The target is a bacterial DUF1795 domain-containing protein, and the binder is a 77-residue minibinder. Every structure here is modelled, and where this post speaks of binding getting better or worse, it is reporting a computer's prediction and not a measurement.

Target sequence: MPSVKATVLFSNQRIKIVPPPLPLNCQLDGGHLLVEPHREFSSRIYASAEEAIQLMAATMLAGQALTQVLKVEEINYQEMANWQLAQGNAKRMQIHVFGRSAVQRYQTRGESIRFFARDHPIYTSVYQPLSTEIVLQLWQAIEQQLQHQPFRKLMA
Starting design: SLDERILELFDELQELMEELQAQGKGDRADKALREAFEEAVKNLLKADKAKSEEEFEEALEKAREAAERMVKEALKQ

Co-folded model of the target and the binder:
């Protein structure tokens, strides 16, 4: 049985940027991207200097793409590797990148982003993952930005 | 669904780029290779916005033609 492949917006030797299939923030509220190192480690404090630079650049790139495509007002960044434990997995570093939209369909922009229990039906039945159009537009935005500093270093 | 077909081809384009890079042929900095990839994605967006089955299939065909150009450009390296 073939494995289900996740869509990737950007990948290089050290990191990738992906949209989660079950987002923690609805597209209408500004969307949700993940920045993940390829090497498995539990927290940014174990990253090499090069990995730290790559992770920072990738989070900036993801945030700028969300801003450009979804027209969000702010970007929130959260690192919650311990959430893997609830899925029965070892802790793994990933950075959540959330857009915060003026639309405020399910989230109030001026408050901390709200999370529900992992099995809450809002994630499967209410929240909208990024649409095909938005995914392709995010790819285009990322590719355009990669040609400029500081993001050009992600191309190596 | 039509959205699924578009995303499947997008994923295939990313896999093609990864395979070319693994063979030492897909330099992301190569302008011609980037332009072919960008053209492929532009046609995937046209497919997403197509108003008829004919327009949809034509856009997908053009995206596949751009993918073939990606291979040709990589093979020049």
């Amino acid at each position: 049985m073939p494995s289900v492949k996740a869509t990737v917006l950007f990948s290089n030797q050290r990191i990738k940027i992906v949209p989660p299939p079950l987002p923690l923030n609805c597209q209408l509220d500004g969307g949700h991207l993940l920045v993940e190192p390829h090497r498995e480690f539990s927290s940014r404090i174990y990253a090499s200097a090069e990995e730290a630079i790559q992770l920072m650049a990738a989070t900036m790139l993801a945030g700028q793409a969300l801003t450009q495509v979804l027209k969000v007002e702010e970007i929130n960044y959260q690192e919650m590797a311990n959430w893997q434990l609830a899925q029965g997995n070892a802790k793994r570093m990933q950075i959540h990148v959330f857009g915060r939209s003026a639309v405020q369909r399910y989230q109030t922009r001026g408050e901390s982003i709200r999370f529900f229990a992992r099995d809450h039906p809002i994630y499967t039945s209410v929240y909208q993952p990024l649409s095909t159009e938005i995914v392709l537009q995010l790819w285009q935005a990322i590719e355009q930005q990669l040609q400029h500093q500081p993001f050009r270093k992600l191309m190596a | 669904s039509l959205d699924e077909r578009i995303l499947e081809l997008f994923d295939e384009l990313q896999e093609l780029m990864e395979e070319l890079q693994a063979q030492g042929k897909g330099d992301r900095a190569d302008k011609a290779l980037r332009e072919a990839f960008e053209e492929a994605v532009k046609n995937l967006l046209k497919a997403d916005k197509a108003k008829s089955e004919e327009e949809f299939e034509e856009a997908l065909e053009k995206a596949r033609e751009a993918a073939e150009r990606m291979v040709k450009e990589a093979l020049k390296q």

The starting design lays two helices, joined by a loop, against the target. On helix 1, binder residues D3, I6 and L7 rest on target T132, while F10 fits among target T7, L136 and W139. Further along, D11 hydrogen-bonds to target T7, the Q14 side chain hydrogen-bonds to the backbone of target V8, and E15 forms a salt bridge with target K5. In the loop, binder R28 pairs with target E143 and lies against target F10 and M155. Helix 2 brings F37 and E38 to target W139, V41 to target L136, W139 and Q140, and L44 and L45 to target L136, with L45 also touching target E133. Nearby, K49 forms a salt bridge with target E133, while D48 sits close to that same acid with a like charge. So the interface has a greasy middle around target L136 and W139, with charged pairs around it.

Each variant below is built on the best design so far, called the reference.

Q: What happens with G26A in the loop and K42D on helix 2?

A: Predicted affinity decreases, so the reference stays as it is. Residue 26 has no steady contact with the target as either glycine or alanine. K42 only grazes target Q140, whereas D42 hydrogen-bonds to it. On helix 1, though, D11 loses its hydrogen bond to target T7 and E15 no longer rests on target K5. Those losses may outweigh the new bond, but the two changes came together and neither can be blamed alone.

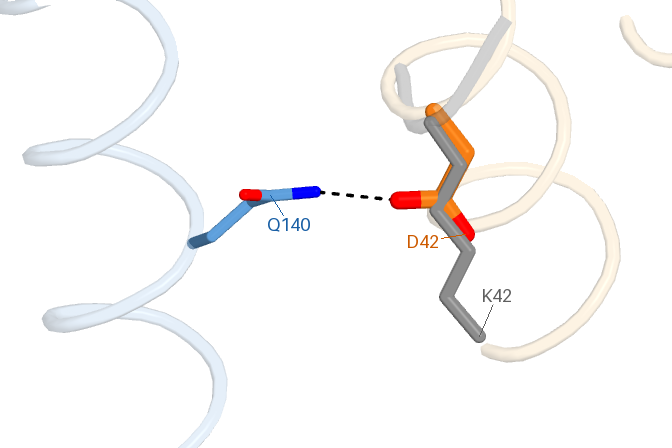
Close-up of K42D beside target Q140, with the old side chain in gray, the new one in orange and the target in blue. These views use one predicted model apiece and draw its polar contacts as dashes; only those that persist from model to model count as bonds in the text.

Q: What if three contact residues become valine: E15V on helix 1, with L44V and L45V on helix 2?

A: This variant is expected to reduce affinity greatly, and the reference is kept. In the reference, E15 pairs with target K5, L44 rests on target L136, and L45 covers target E133 and L136. The model finds no arrangement of the variant it trusts, so there are no new contacts to read. Valine has no charge to offer K5 and is shorter than leucine, which may weaken both regions, though the three effects can't be separated.

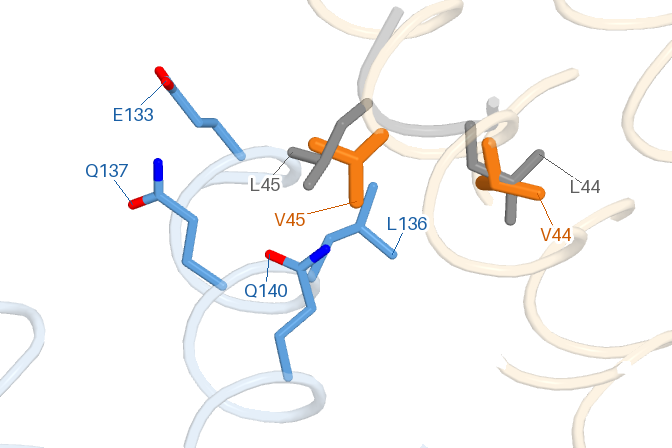
Close-up of L44V and L45V, laid onto the earlier design's pose, near target E133, L136, Q137 and Q140.

Q: How does the design respond to D3S, R34I and L44W together?

A: Predicted affinity decreases sharply, and the changes are dropped. Before them, D3 touches target T132, R34 makes only slight contact with target Q147 and M155, and L44 sits on target L136. Again, no reliable placement emerges for the variant. Tryptophan is much larger than leucine and may not fit against L136, but D3S and R34I could contribute too.

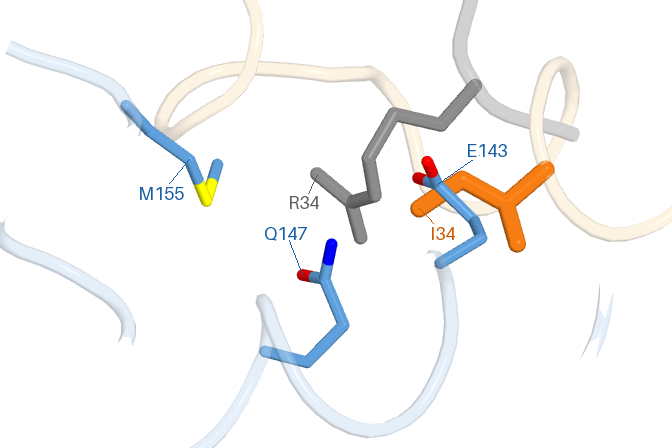
Close-up of R34I near target E143, Q147 and M155.

Q: What do L7V on helix 1 and F37W on helix 2 do as a pair?

A: The pair is expected to reduce affinity by a wide margin, leaving the reference in place. L7 normally rests on target T132 and F37 on target W139. With both changed, the predicted complex is too uncertain to show what replaces those contacts. One side chain shrinks and the other grows, and either could disturb the fit; this variant alone can't say which matters.

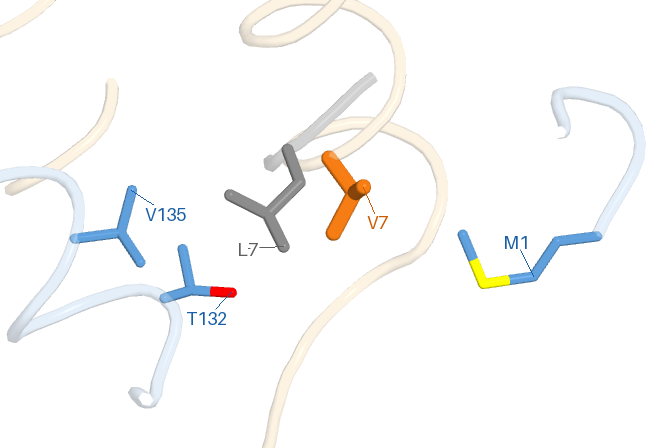
Close-up of L7V near target M1, T132 and V135.

Q: What does the loop change R28F do by itself?

A: Predicted affinity falls steeply, so R28 remains. This arginine forms a salt bridge with target E143 and lies against target F10 and M155. Phenylalanine could still offer a greasy surface, but it has no positive charge for E143. That missing charge is a likely reason for the drop, although the variant has no trustworthy pose to confirm it.

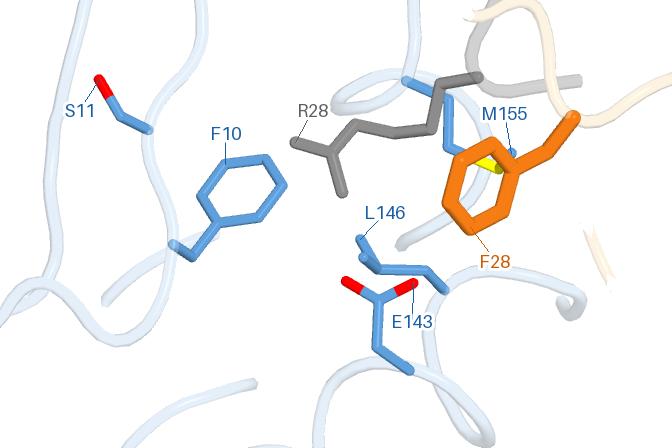
Close-up of R28F, laid onto the earlier design's pose, near target F10, S11, E143, L146 and M155.

Q: What about E15K on helix 1 with K42R on helix 2?

A: The variant is expected to reduce affinity severely, and neither change is carried forward. E15 forms a salt bridge with target K5, while K42 barely meets target Q140. E15K would set one positive charge against another, a plausible source of trouble. K42R keeps its charge, but since the two were changed together and the modelled placement is unreliable, its share is unknown.

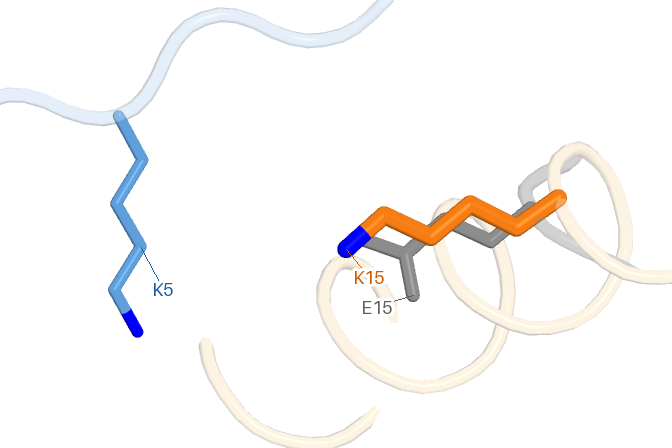
Close-up of E15K near target K5.

Q: What does F37W do without any companion change?

A: Predicted affinity again decreases by a large amount, and F37 is retained. In the reference this phenylalanine rests on target W139. Tryptophan is also aromatic but bulkier, so the extra size may not be accommodated here. No dependable contacts are available for the variant. The result does show that F37W is damaging without L7V, so the earlier pair gives no clear verdict on L7V.

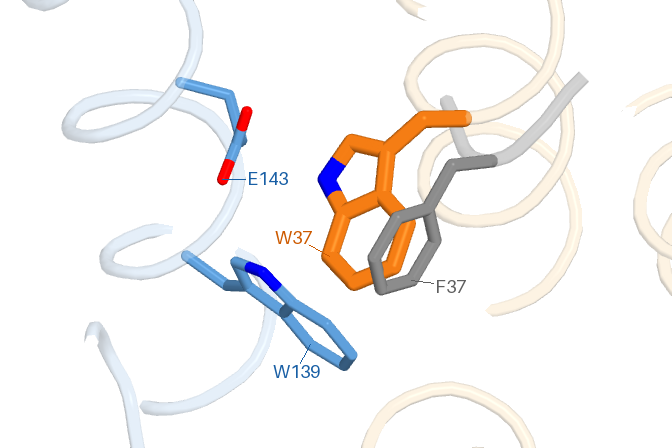
Close-up of F37W near target W139 and E143.

Q: What if both phenylalanines become arginine, F10R on helix 1 and F37R on helix 2?

A: Predicted affinity increases greatly, and this variant becomes the new reference. R10 gives up target T7 but stays against target L136 and W139, and its side chain hydrogen-bonds to the backbone of target V8. R37 leaves W139 and forms a salt bridge with target E143. Around them, I6 moves from target T132 to L136, L13 reaches W139, and Q14 trades its bond to the V8 backbone for one to W139. D11 loses its hydrogen bond to T7. The new charge pairing at E143 probably helps, but the changes were not tested separately.

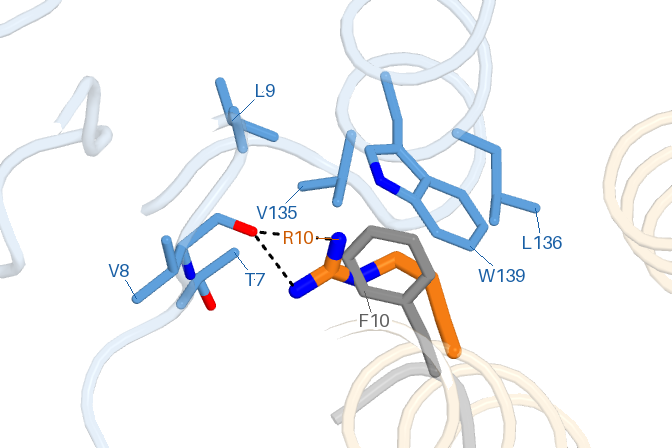
Close-up of F10R near target T7, V8, L9, V135, L136 and W139.

Q: From there, what do R10F, D11N and K42D do together?

A: This variant is expected to enhance affinity, and all three changes are carried forward, along with R37. The restored F10 lies against target T7, V135, L136 and W139. N11 touches target K5 and hydrogen-bonds to target T7, a contact D11 had lost. D42 hydrogen-bonds to target Q140, where K42 had no steady contact. Elsewhere, I6 returns to target T132, V41 reaches L136 again, and E18 hydrogen-bonds to target S11. An aromatic ring in the greasy pocket with polar partners beside it is a sensible combination, though no single change can claim the gain. K42D also shows that context matters, since it was part of a losing pair earlier.

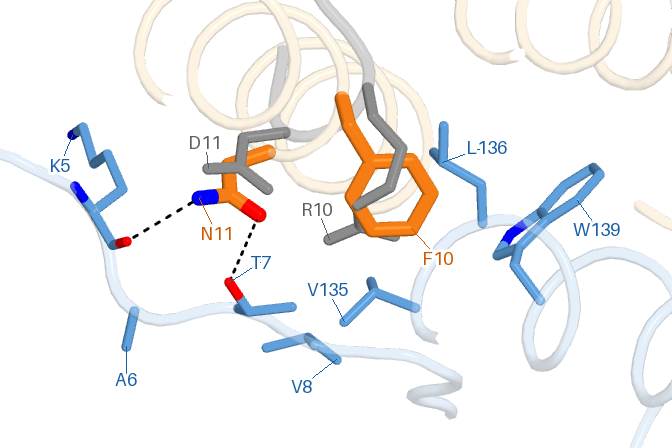
Close-up of R10F and D11N near target K5, A6, T7, V8, V135, L136 and W139.

Q: What do E8A on helix 1 and A29G in the loop change?

A: Predicted affinity stays about the same, so the reference is not replaced. E8 only brushes target P2, and A8 has no steady contact. Residue 29 remains at the fringe of target M155 with either side chain. R37 also comes to rest on target E143. Both positions had little contact to lose, which probably explains the neutral result.

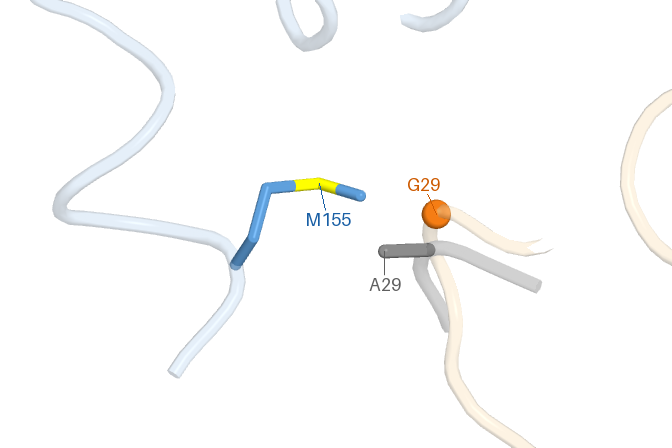
Close-up of A29G near target M155.

Q: What follows from R37S, L44E and D48L, all on helix 2?

A: Predicted affinity drops heavily, and the reference holds. S37 still touches target W139 but loses the salt bridge to target E143. E44 remains on target L136, now with a charged side chain against a greasy one. L48 removes a like charge near target E133 and touches both T132 and E133. On helix 1, I6 loses T132 and E18 loses its bond to S11. Losing the charge pair at E143 may be costly, but the three changes remain entangled.

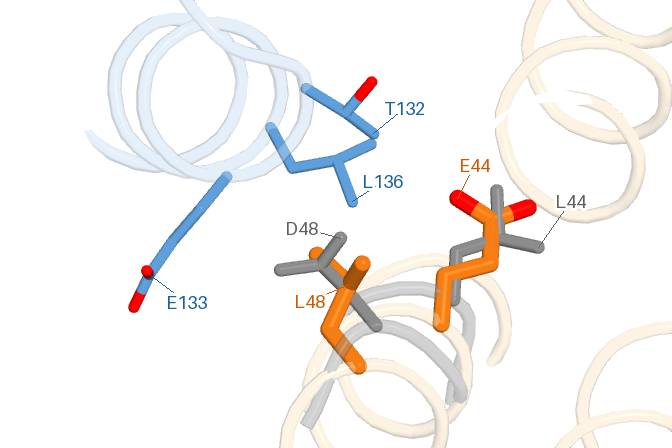
Close-up of L44E and D48L near target T132, E133 and L136.

Q: How do D3E, I6Y and V41I fare together?

A: The combination is expected to reduce affinity strongly, so none of it is kept. E3 reaches target M1, while Y6 only skims target T132 and L136, where I6 had rested firmly on T132. I41 keeps all of V41's contacts, with target L136, W139 and Q140. Nearby, L7 shifts from T132 to P2, F10 swaps T7 for T132, and Q14 loses its hydrogen bond to W139. The larger, more polar tyrosine may unsettle helix 1, but the data don't isolate it.

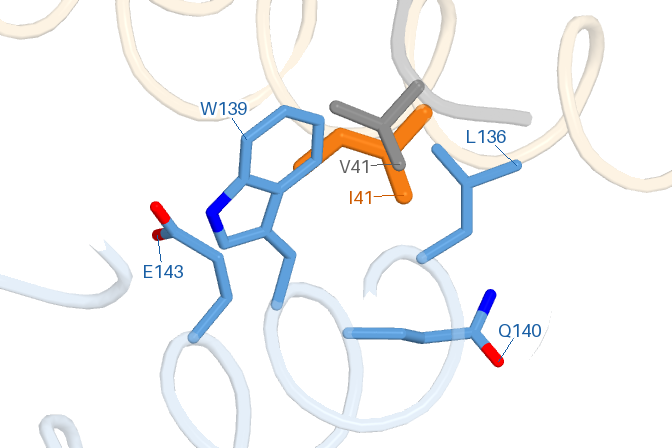
Close-up of V41I near target L136, W139, Q140 and E143.

Q: What does the single change L13M on helix 1 do?

A: Predicted affinity increases, and M13 joins the reference. L13 had no steady contact, while M13 just reaches target W139. Its neighbor Q14 gains a side-chain hydrogen bond to the backbone of target L9, and D48 no longer rests on target E133. Methionine's flexibility may help the helix settle, but these small shifts don't fully explain the gain.

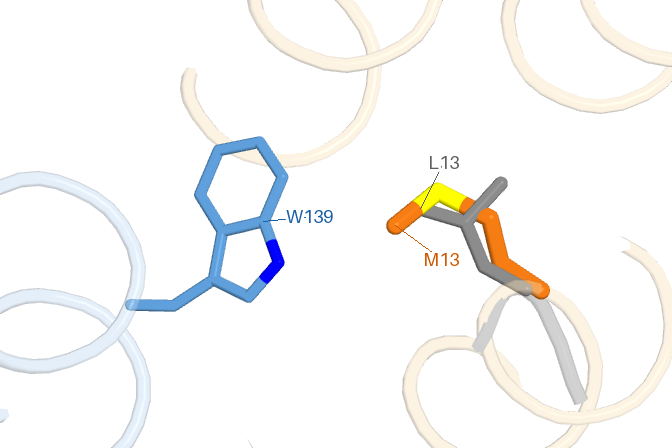
Close-up of L13M near target W139.

Q: What happens with F10I, R37Q and D48I?

A: Predicted affinity decreases dramatically, and the reference is unchanged. The whole binder shifts. I10 keeps target L136 but exchanges T7 and W139 for V4. Q37 still touches W139, with a hydrogen bond to target E143 in place of the salt bridge, and I48 rests on target E133. I6 and L7 both leave T132, and N11 loses its bond to T7. Replacing the aromatic ring at 10 and the charge at 37 may both hurt, but their shares are unknown.

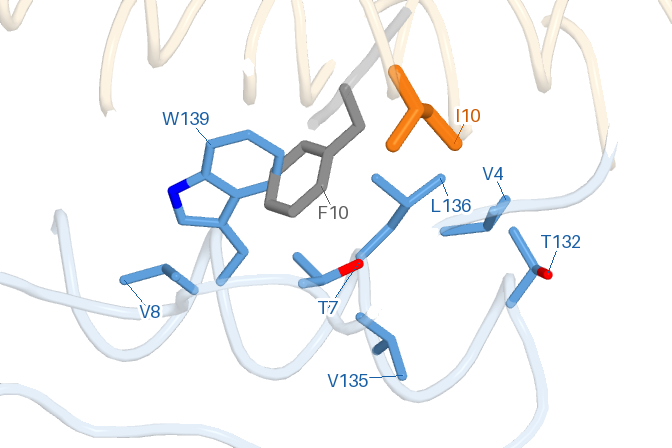
Close-up of F10I near target V4, T7, V8, T132, V135, L136 and W139.

Q: What does V41Y do alone on helix 2?

A: This change is expected to reduce affinity greatly, so V41 stays. The valine touches target L136, W139 and Q140, whereas Y41 keeps only W139. Other contacts go as well: N11 with T7, E38 with W139, and D42 with Q140. Tyrosine is probably too bulky for this close-packed spot.

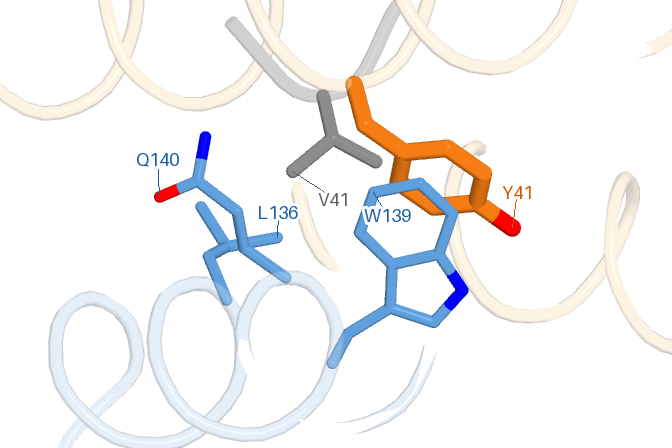
Close-up of V41Y near target L136, W139 and Q140.

Q: What do D3T, D42T and L45Y do together?

A: Predicted affinity decreases, and the reference is retained. T3 grazes target T132 just as D3 did. T42 loses the hydrogen bond to target Q140. Y45 keeps target E133 and L136 and adds hydrogen bonds to E133 and Q137, yet the variant still falls behind. The lost bond at 42 is one possible cause, but the contacts don't settle the matter.

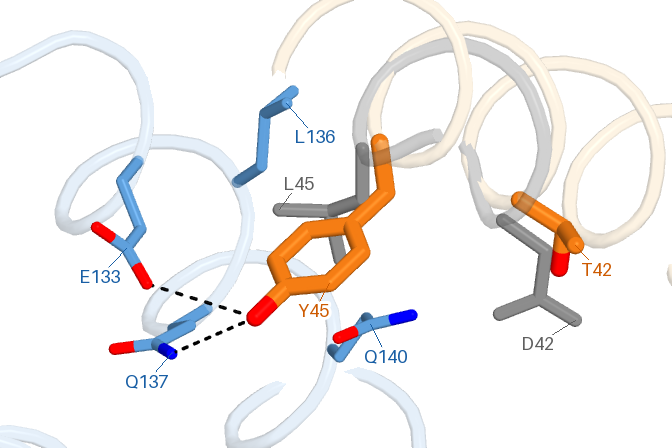
Close-up of D42T and L45Y near target E133, L136, Q137 and Q140.

Q: And F10L, by itself on helix 1?

A: Predicted affinity decreases, so F10 remains. L10 still touches target L136 and W139 but loses T7. Q14 gives up its hydrogen bonds to the L9 backbone and to W139, and E38 leaves W139. New contacts from I6 to L136, Q14 to V8 and R34 to Q147 don't make up the difference. Leucine is smaller and lacks the aromatic ring, so it probably fills this pocket less well.

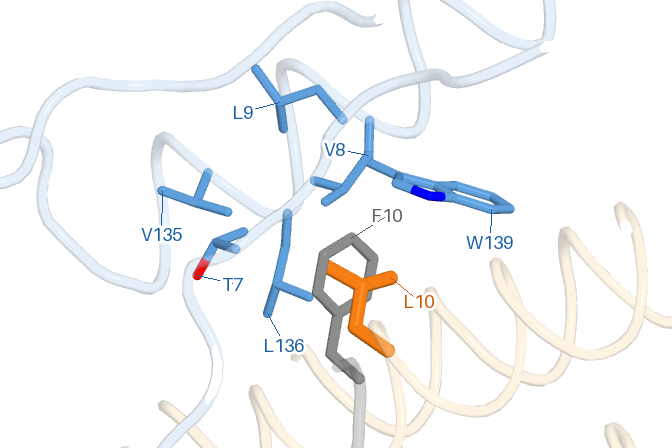
Close-up of F10L near target T7, V8, L9, V135, L136 and W139.

The best design overall is therefore the reference that gained L13M. It differs from the start by D11N, L13M, F37R and K42D, and its predicted affinity is far higher.

Final design: SLDERILELFNEMQELMEELQAQGKGDRADKALREAREEAVDNLLKADKAKSEEEFEEALEKAREAAERMVKEALKQ

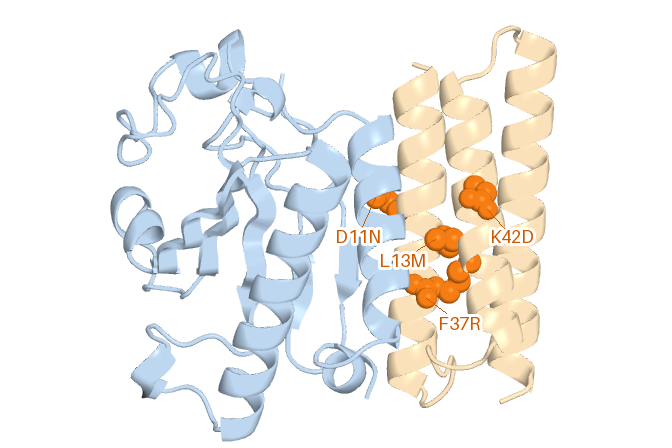
The whole final complex, with the target in pale blue, the binder in pale orange, and the side chains that differ from the start as orange spheres.

What does this target want from a binder? The predictions favor a greasy core flanked by well-placed charges. At position 10, facing target T7, L136 and W139, they favor phenylalanine: leucine alone does worse, and isoleucine appears in a losing group. Arginine was part of one improvement there, but a later improvement included the return to phenylalanine. At 41, compact valine suits the surface of L136, W139 and Q140, and tyrosine is clearly too much. Leucines at 44 and 45 cover L136, and every replacement tried there sits in a losing group, so keeping them is prudent but not proven.

Around that core, positive charge suits target E143. R28 should stay, since R28F alone does great harm. R37 is well supported too, arriving in a strong gain, with serine and glutamine both in losing groups; tryptophan is best avoided there. Asparagine at 11 offers a hydrogen bond to T7, and aspartate at 42 one to Q140, though both came in with other changes. Methionine at 13 helps on its own, for reasons the contacts leave partly open. K49 pairs with E133 and was never varied. D48 looks awkward beside that acid, yet both greasy replacements came in losing groups, so a like charge nearby is not by itself a reason to change it.